# Reading a nanobody interface on an Escherichia coli DUF2213 protein

The binder covers a patch of helices, strands and loops where hydrophobic side chains lie among charged ones. The target is a DUF2213 domain-containing protein from Escherichia coli, possibly just one domain of it, and the binder is a 125-residue nanobody. All structures and outcomes here are computed, not measured.

Target sequence: MLLTEIEAAKQIRDGQLPSPYQFSNMWLVNLRITGTGMAYRAEEKEFVWRSPQTYLNPQFLERCAGVPVIIDHPESKTLEDVGERSRIIGTVMLPYIRGDEVWGVCRIYGQEIIDYIQKARGEVSTSPSVVFCGASGGAEVPDVMGEDNFFIEGTPFLIDHVALVPLGVWDKGGNQTTSKQN

Starting nanobody: EVQLVESGGGLVQPGGSLRLSCAASGFTLDYYSMAWFRQAPGKEREGVSGIIVRSGTTYYADSVKGRFTISSDNAKNTVYLQMNSLRPEDTAVYYCARVIFDNIDFFDENYFTYWGKGTLVTVSS

Modelled complex:
């Protein structure tokens, strides 16, 4: 037990310690914060391009540190009231780039989500909640891809939280789970 | 320590009523989703009813809809299952369960993390 929490987080990032990893009164959990590239939003009937240039850089990583990790999405996109803030279980601690994705080792306070993740069929996904402002919010490209819309996301003004959900929201065409990844 | 203690089971005649209680301790009920499951002898455990305590949204299996009512009393930290018009096929051990997610299939037991020990309901003439 000669590691500090940040040293343990670095070993989790590097694959030298497992995730989840119990550290004193908390758990260190390696979570995907967001992917990049193409995703399909079935409810909106649109494809969304999330630019690697916007996310895969040191400035975005700096913005991820300290972002709340919460259970489920609030009804609003941001943490507005006491009930929604009660969903906070931890924060992003050590953000990093892995391939075309942004990941983070997170500090999690609470046994319940860990018990869920460690079940044989306990699968969670992550979903970042980002807010766009004005023209930086993106551009819609009309009907080039047949009947569905095509939207090119801009740079988010705010990274409000990372939600843990049973299913990923941002890439409705692909199922991703952090409970099965280092 | 999270605990769920079911009570209110017993023997009742067909057409009768019972109210089951699930007393929760070690957590505040308001922030969780709760469900009732049941297991009849020789059968798989099945979902009966669920409630998102935060919003009051409820769910019912088709076999019990219109006869059973799930509710919560946050002041008593207790979830209830009112069972009316009971039938012999309702005979089972009834379990209370809790999960931290609201956006789940309330009839899939694999989402639920914490469980009570159950209370027996017998519907027989």
């Amino acid at each position: 037990m000669l590691l500090t929490e940040i040293e343990a987080a670095k070993q989790i990032r590097d694959g030298q310690l497992p995730s989840p990893y119990q550290f004193s009164n908390m758990w260190l959990v390696n979570l995907r914060i967001t992917g990049t590239g193409m995703a399909y939003r079935a409810e909106e009937k649109e494809f969304v391009w999330r630019s690697p240039q916007t996310y895969l850089n040191p400035q975005f990583l700096e913005r991820c540190a300290g972002v709340p990790v919460i259970i489920d999405h609030p009804e609003s996109k941001t943490l507005e009231d006491v009930g929604e803030r009660s969903r906070i279980i931890g924060t992003v601690m050590l953000p990093y780039i892995r391939g075309d994705e942004v990941w983070g080792v997170c500090r999690i306070y609470g046994q319940e989500i860990i018990d869920y993740i460690q079940k044989a069929r306990g699968e969670v996904s992550t979903s970042p909640s980002v807010v766009f402002c004005g023209a930086s919010g993106g551009a819609e490209v009309p009907d080039v891809m047949g009947e569905d819309n095509f939207f090119i996301e801009g740079t988010p003004f705010l990274i409000d939280h990372v939600a843990l959900v049973p299913l990923g929201v941002w890439d409705k065409g692909g199922n991703q789970t952090t409970s099965k990844q280092n | 320590e999270v605990q769920l203690v079911e009570s209110g089971g017993g023997l009742v005649q067909p057409g009768g009523s019972l109210r089951l209680s699930c007393a929760a301790s070690g957590f505040t009920l308001d922030y969780y989703s709760m469900a009732w499951f049941r297991q009849a002898p020789g059968k798989e455990r099945e979902g009966v009813s669920g409630i998102i305590v935060r919003s009051g949204t409820t769910y019912y299996a088709d076999s019990v809809k219109g006869r059973f009512t799930i509710s919560s009393d946050n002041a008593k930290n207790t979830v209830y299952l009112q069972m009316n018009s009971l039938r012999p096929e309702d005979t089972a051990v009834y379990y209370c369960a809790r999960v931290i997610f609201d956006n789940i299939d309330f009839f899939d037991e694999n989402y639920f993390t914490y469980w009570g020990k159950g209370t027996l309901v017998t519907v027989s003439s």

Numbering runs sequentially along each chain, not by an antibody scheme. On the target, Ile71, Ile113, Tyr116, Val124, Leu164, Val165 and Pro166 form a largely hydrophobic surface, bordered by Asp72, Arg87, Glu112, Asp115, Lys119 and Arg121. The nanobody meets it mostly through CDR3, its third binding loop.

Every substitution is in the binder. Each candidate is built from, and compared with, the baseline: the best design so far.

## Isoleucine 100 to histidine

What is the expected affinity change when isoleucine 100 becomes histidine?

Result: A large predicted decrease. In the baseline, this CDR3 isoleucine rests against the target's Ile71 and Glu112. The candidate cannot be placed reliably, so its contacts are unknown. A flat, polar ring may be a poor substitute for a branched hydrocarbon here.

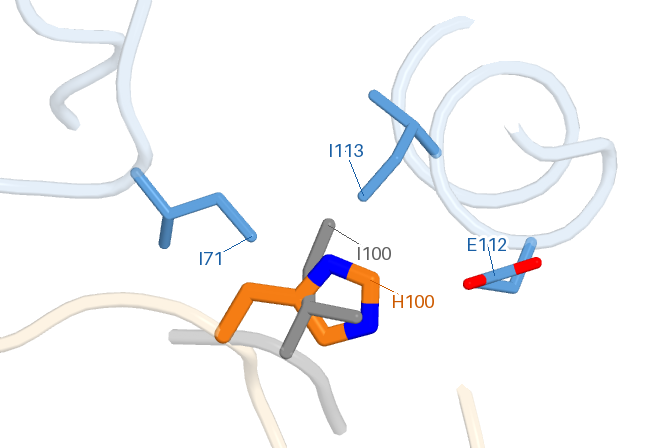
Isoleucine 100 to histidine near Ile71, Glu112 and Ile113, with the old side chain gray, the new one orange and target residues blue. Each close-up shows one of several predicted models, with close polar atoms joined by dashes; the discussion ignores those that don't recur across predictions.

## Tyrosine 31 to tryptophan and phenylalanine 101 to tryptophan

Would you rate tryptophan in place of both tyrosine 31 and phenylalanine 101 as positive, negative or null for affinity?

Result: Negative, most likely. Tyr31 in CDR1 lies against the target's Ser86, while Phe101 in CDR3 nestles among the target's Ile71, Ile113, Tyr116, Val124, Leu164, Val165 and Pro166. No dependable pose emerges with the larger rings. Crowding is possible, but neither substitution can be singled out.

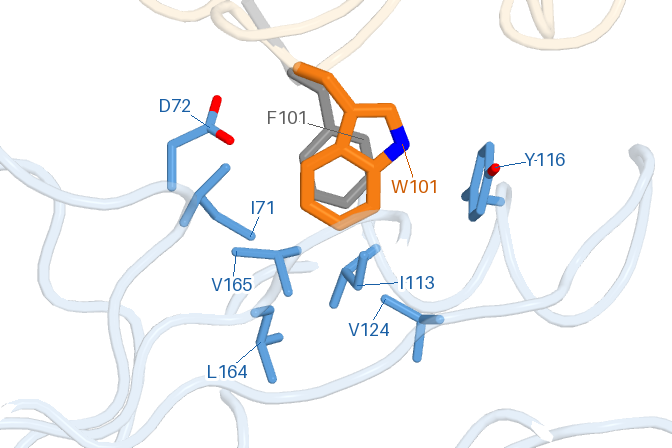
Phenylalanine 101 to tryptophan among target residues including Ile71, Tyr116, Val124 and Leu164.

## Isoleucine 100 to leucine and aspartate 102 to glutamate

Would changing isoleucine 100 to leucine and aspartate 102 to glutamate likely compromise the binder's hold?

Result: Yes, severely, by prediction. Next to Phe101, the binder's Asp102 makes a backbone hydrogen bond to the target's Asp72, despite their like charges, and a salt bridge with its Arg87. The candidate's placement is uncertain. Both substitutions preserve chemistry while altering shape, which suggests that geometry matters along this stretch of CDR3.

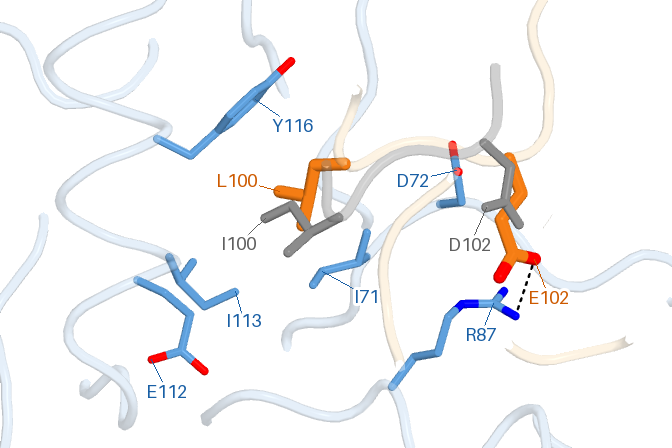
Isoleucine 100 to leucine and aspartate 102 to glutamate, near the target's Ile71, Asp72, Arg87 and Glu112.

## Arginine 54 to histidine

Does changing arginine 54 to histidine make this a weaker binder?

Result: Yes, it is predicted to be weaker. Arg54 in CDR2 leans on the target's Arg87, putting two positive charges close together. A mostly neutral histidine might be expected to ease that repulsion, yet it yields no trustworthy pose. The contact made by the long arginine may be worth more than the repulsion costs.

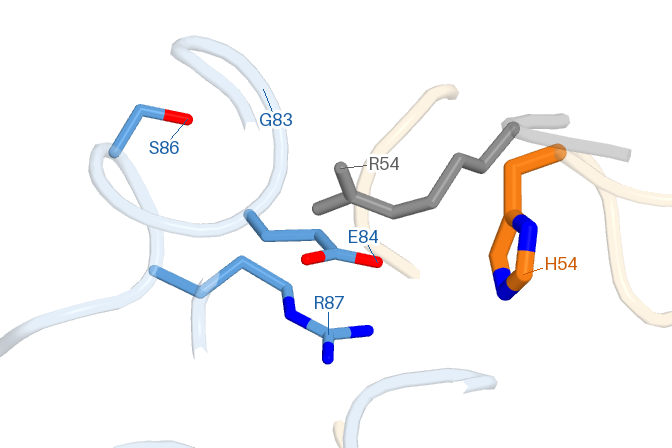
Arginine 54 to histidine beside the target's Ser86 and Arg87.

## Tyrosine 31 to lysine and tyrosine 32 to asparagine

What affinity change is expected from tyrosine 31 to lysine together with tyrosine 32 to asparagine?

Result: A predicted increase, and this candidate becomes the baseline. Lys31 only grazes the target's Ser86, and Asn32 gives up the packing and hydrogen bond that Tyr32 had with the target's Glu112.

The pose shifts. The binder's Arg54 gains a hydrogen bond to Ser86. The target's Tyr116 gains contact with the binder's Arg98 and a backbone hydrogen bond with its Ile100, but loses its Phe101 and Tyr111. Phe101 also leaves the target's Ile113. The benefit may come from this reseating, with the share of each substitution unknown.

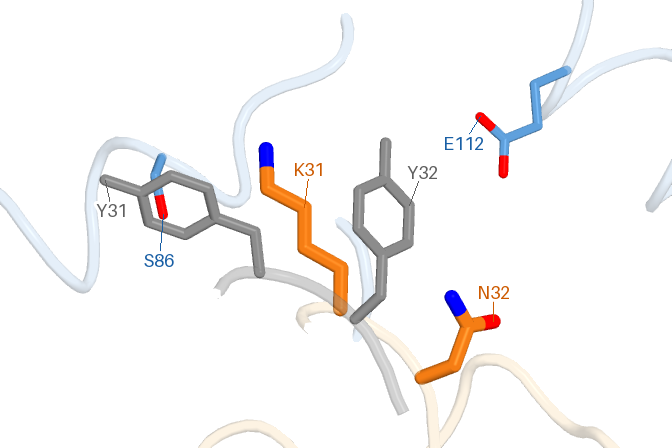
Tyrosine 31 to lysine and tyrosine 32 to asparagine, with the target's Ser86 and Glu112.

## Phenylalanine 27 to leucine

Is phenylalanine 27 to leucine positive, negative or null for affinity?

Result: Positive, most likely, so Leu27 joins Lys31 and Asn32 in the baseline. Phe27 in CDR1 lies against the target's Glu112, whereas leucine makes no lasting contact. The binder moves again: Ile100 settles against the target's Glu112 and Ile113, and Val99 replaces Arg98 and Ile100 against the target's Tyr116. A smaller CDR1 side chain may let CDR3 sit better.

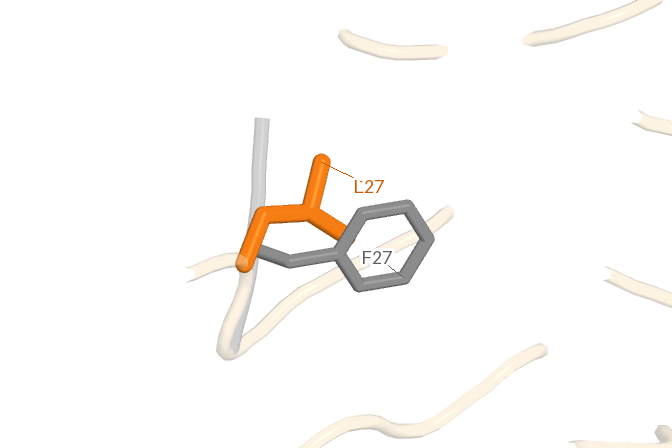
Phenylalanine 27 to leucine, with the old binder laid onto the new pose and no target residue near enough to draw.

## Isoleucine 100 to phenylalanine

Is isoleucine 100 to phenylalanine likely to loosen the binder's grip?

Result: Yes, a large loss is predicted. The ring touches the same target residues as the isoleucine: Ile71, Glu112 and Ile113. The contacts therefore do not explain the loss. Taken with the earlier candidates at this position, it suggests that isoleucine's compact, beta-branched shape matters beyond simple hydrophobicity.

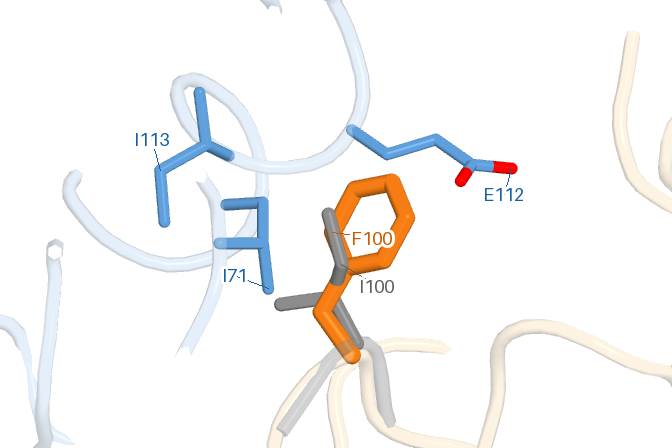
Isoleucine 100 to phenylalanine against the target's Ile71, Glu112 and Ile113.

## Threonine 28 to leucine and tyrosine 111 to arginine

Do threonine 28 to leucine and tyrosine 111 to arginine make the binder weaker?

Result: Yes, much weaker in the prediction. Leu28 in CDR1 reaches the target's Glu112, where threonine had no stable partner. In CDR3, Arg111 trades the tyrosine's packing against the target's Tyr116 and Arg121 for a salt bridge with its Glu123. The new contacts may not repay the lost aromatic packing, though either substitution could be responsible.

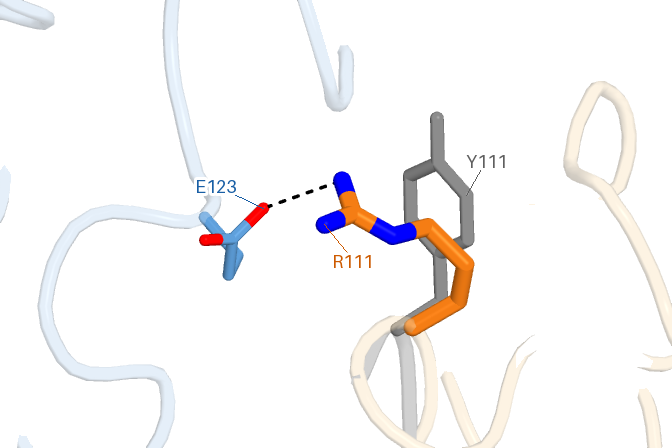
Tyrosine 111 to arginine near the target's Glu123, with the old binder laid onto the new pose.

## Isoleucine 100 to phenylalanine and aspartate 102 to glutamate

How is affinity expected to change with isoleucine 100 to phenylalanine plus aspartate 102 to glutamate?

Result: It is predicted to fall steeply. Phe100 again keeps the isoleucine's partners. Glu102 retains the backbone hydrogen bond and like-charge pairing with the target's Asp72, and adds a salt bridge to its Arg87 that the current baseline lacks. Phe100 alone already fares badly, so this shows only that glutamate does not rescue it.

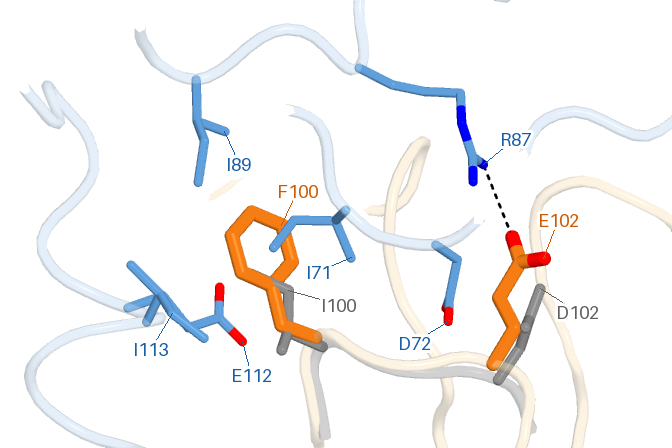
Isoleucine 100 to phenylalanine and aspartate 102 to glutamate, near the target's Ile71, Asp72, Arg87 and Glu112.

## Arginine 98 to proline and phenylalanine 101 to isoleucine

How would you rate arginine 98 to proline with phenylalanine 101 to isoleucine: positive, negative or null?

Result: Strongly negative, most likely. In the baseline, Arg98 forms a salt bridge with the target's Glu112, and Phe101 once more touches all its original partners. The candidate finds no convincing pose. Proline removes the charge and constrains the backbone, while isoleucine offers less surface than the ring. Either could account for the result.

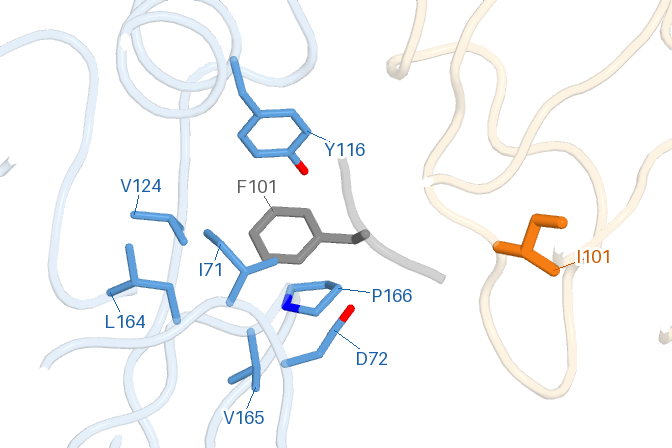
Phenylalanine 101 to isoleucine, laid onto the earlier design's pose near target residues including Ile71, Tyr116, Val124 and Pro166.

## Tyrosine 111 to glutamine and threonine 113 to phenylalanine

Would tyrosine 111 to glutamine and threonine 113 to phenylalanine likely compromise the hold on the target?

Result: Yes, the modelled hold suffers greatly. The binder's Tyr111 covers the target's Tyr116 and Arg121, and its Thr113 sits against the target's Asp115. With both replaced, the pose is too uncertain to read. Losing one ring, or forcing another in beside an acidic group, could be the cause.

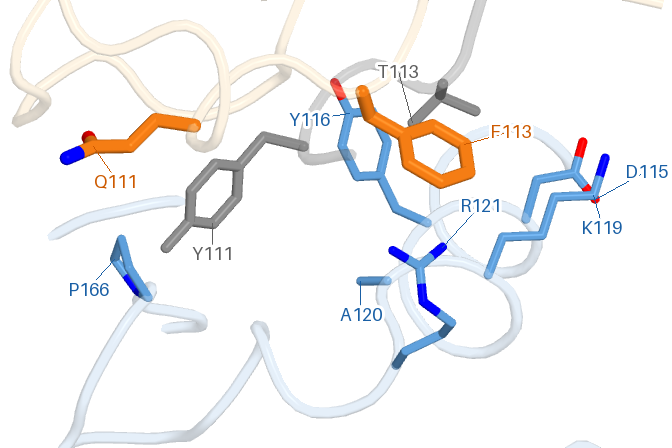
Tyrosine 111 to glutamine and threonine 113 to phenylalanine, near the target's Asp115, Tyr116, Lys119 and Arg121.

## Phenylalanine 101 to tryptophan and tyrosine 111 to glycine

Is the binder weaker with phenylalanine 101 to tryptophan and tyrosine 111 to glycine?

Result: Yes, it is predicted to be far weaker. Trp101 keeps the phenylalanine's partners and adds a hydrogen bond to the target's Tyr116. Gly111, however, only brushes Tyr116 and loses the target's Arg121, while the binder's Ile104 leaves the target's Pro166. The contacts point toward the missing tyrosine, but this pair cannot settle the matter.

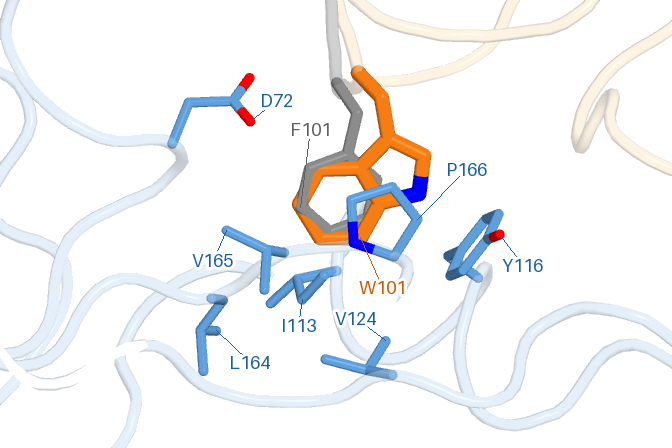
Phenylalanine 101 to tryptophan among target residues including Ile113, Tyr116, Val124 and Pro166.

## Arginine 98 to lysine

What is the expected effect on affinity of arginine 98 to lysine?

Result: A large predicted decrease. Lysine keeps the salt bridge with the target's Glu112. Elsewhere, the binder's Ile100 and Tyr111 gain the target's Tyr116 and Pro166 respectively, and its Phe101 loses the target's Ile113. These exchanges do not readily explain so large a loss. Arginine's broad guanidinium group may fix the geometry in a way a single amine cannot.

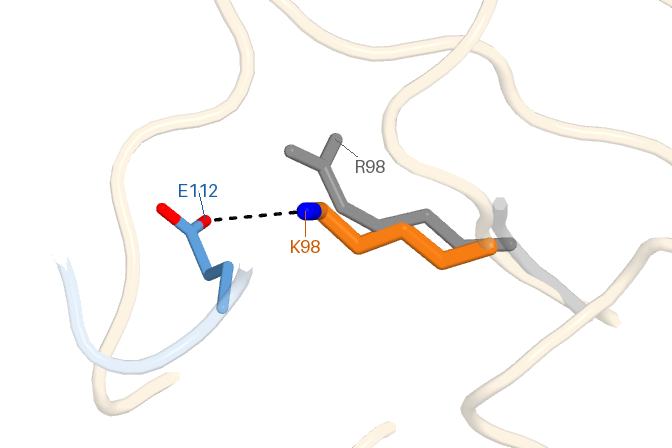
Arginine 98 to lysine facing the target's Glu112.

## Tyrosine 111 to glycine

On its own, is tyrosine 111 to glycine positive, negative or null for affinity?

Result: Strongly negative, most likely. Packing against the target's Tyr116 and Arg121 dwindles to a faint touch on Tyr116. The binder's Thr113 gains contact with Tyr116, but its Ile104 again loses the target's Pro166. Glycine is thus enough for a large loss without Trp101. The tyrosine ring may both cover the target and brace CDR3, consistent with the arginine and glutamine candidates.

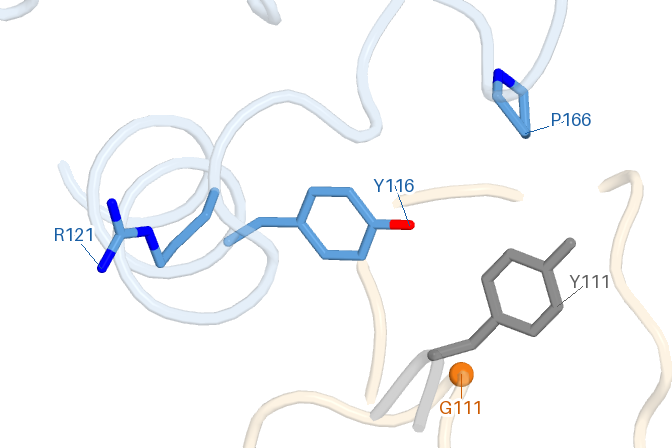
Tyrosine 111 to glycine near the target's Tyr116, Arg121 and Pro166.

## Asparagine 32 to histidine and asparagine 103 to tyrosine

Would asparagine 32 to histidine and asparagine 103 to tyrosine likely weaken the hold?

Result: Unlikely; the hold is predicted to tighten, and both enter the baseline. Asn32 scarcely reaches the target's Glu112, whereas His32 lies against it and forms a hydrogen bond, as the original tyrosine did. Asn103 in CDR3 skims the target's Pro166, and Tyr103 extends that light contact to its Asp72 and Glu75. The binder's Ile100 also takes over from Val99 against the target's Tyr116. His32 is the more obvious contributor, but neither substitution is tested alone.

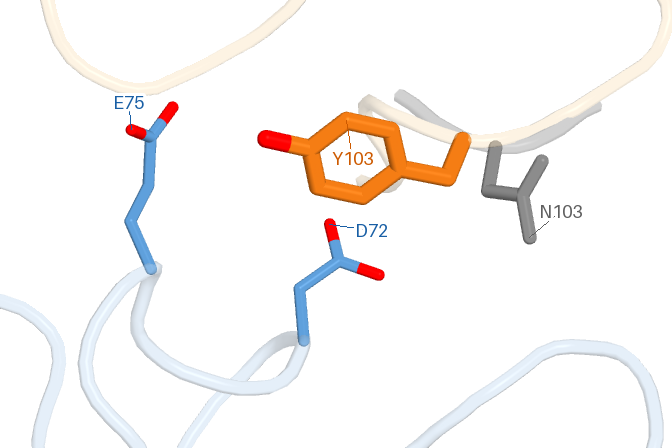
Asparagine 103 to tyrosine near the target's Asp72 and Glu75.

## Tyrosine 114 to asparagine

Does tyrosine 114 to asparagine give a weaker binder?

Result: Yes, a much weaker one is predicted. Tyr114, at the end of CDR3, lies across the target's Glu112 and Asp115 and hydrogen-bonds to Asp115. Asparagine holds no persistent contact. It can form hydrogen bonds, but probably lacks the reach and flat surface needed here.

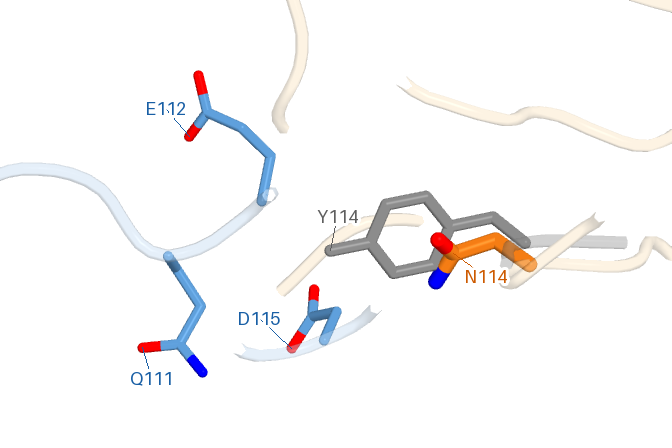
Tyrosine 114 to asparagine beside the target's Gln111, Glu112 and Asp115.

## The best design

The best design carries phenylalanine 27 to leucine, tyrosine 31 to lysine, tyrosine 32 to histidine (by way of asparagine) and asparagine 103 to tyrosine. It is predicted to bind far better than the start, with moderate confidence in the modelled interface.

Final nanobody: EVQLVESGGGLVQPGGSLRLSCAASGLTLDKHSMAWFRQAPGKEREGVSGIIVRSGTTYYADSVKGRFTISSDNAKNTVYLQMNSLRPEDTAVYYCARVIFDYIDFFDENYFTYWGKGTLVTVSS

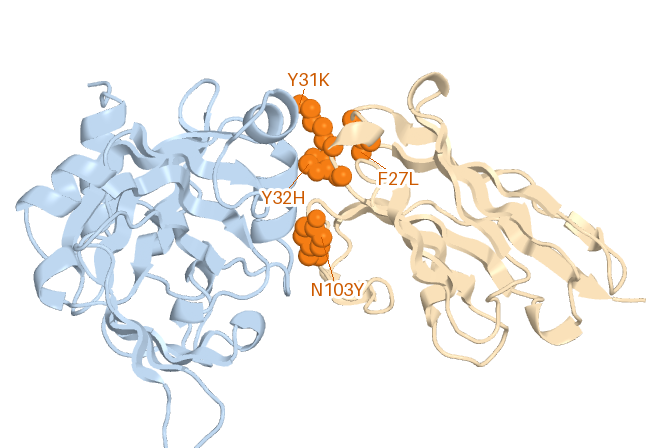
The whole final complex, with the target pale blue, the binder pale orange and side chains that differ from the start as orange spheres.

## What this target wants from a binder

The predictions favor a hydrophobic CDR3 center: isoleucine at binder position 100 against the target's Ile71, Glu112, Ile113 and Tyr116, and phenylalanine at 101 reaching across to its Val124, Leu164, Val165 and Pro166. No candidate replacing Phe101 improves, although each also carries another substitution.

Along the target's acidic helix, they favor arginine at binder position 98 for the salt bridge to Glu112, and tyrosine at 114 for packing and a hydrogen bond to Asp115. Histidine at 32 also engages Glu112 and belongs to a favorable pair. The binder's Tyr111 and Arg54 are worth keeping too, even though Tyr111 is not among the final model's main contacts and Arg54 sits near a like charge.

CDR1 appears the most adaptable region, where replacing aromatic residues accompanies favorable shifts in pose. The predictions discourage reshaping position 100, removing the rings at 111 or 114, and treating lysine as equivalent to arginine at 98. They also show that an added salt bridge or hydrogen bond need not make a better design.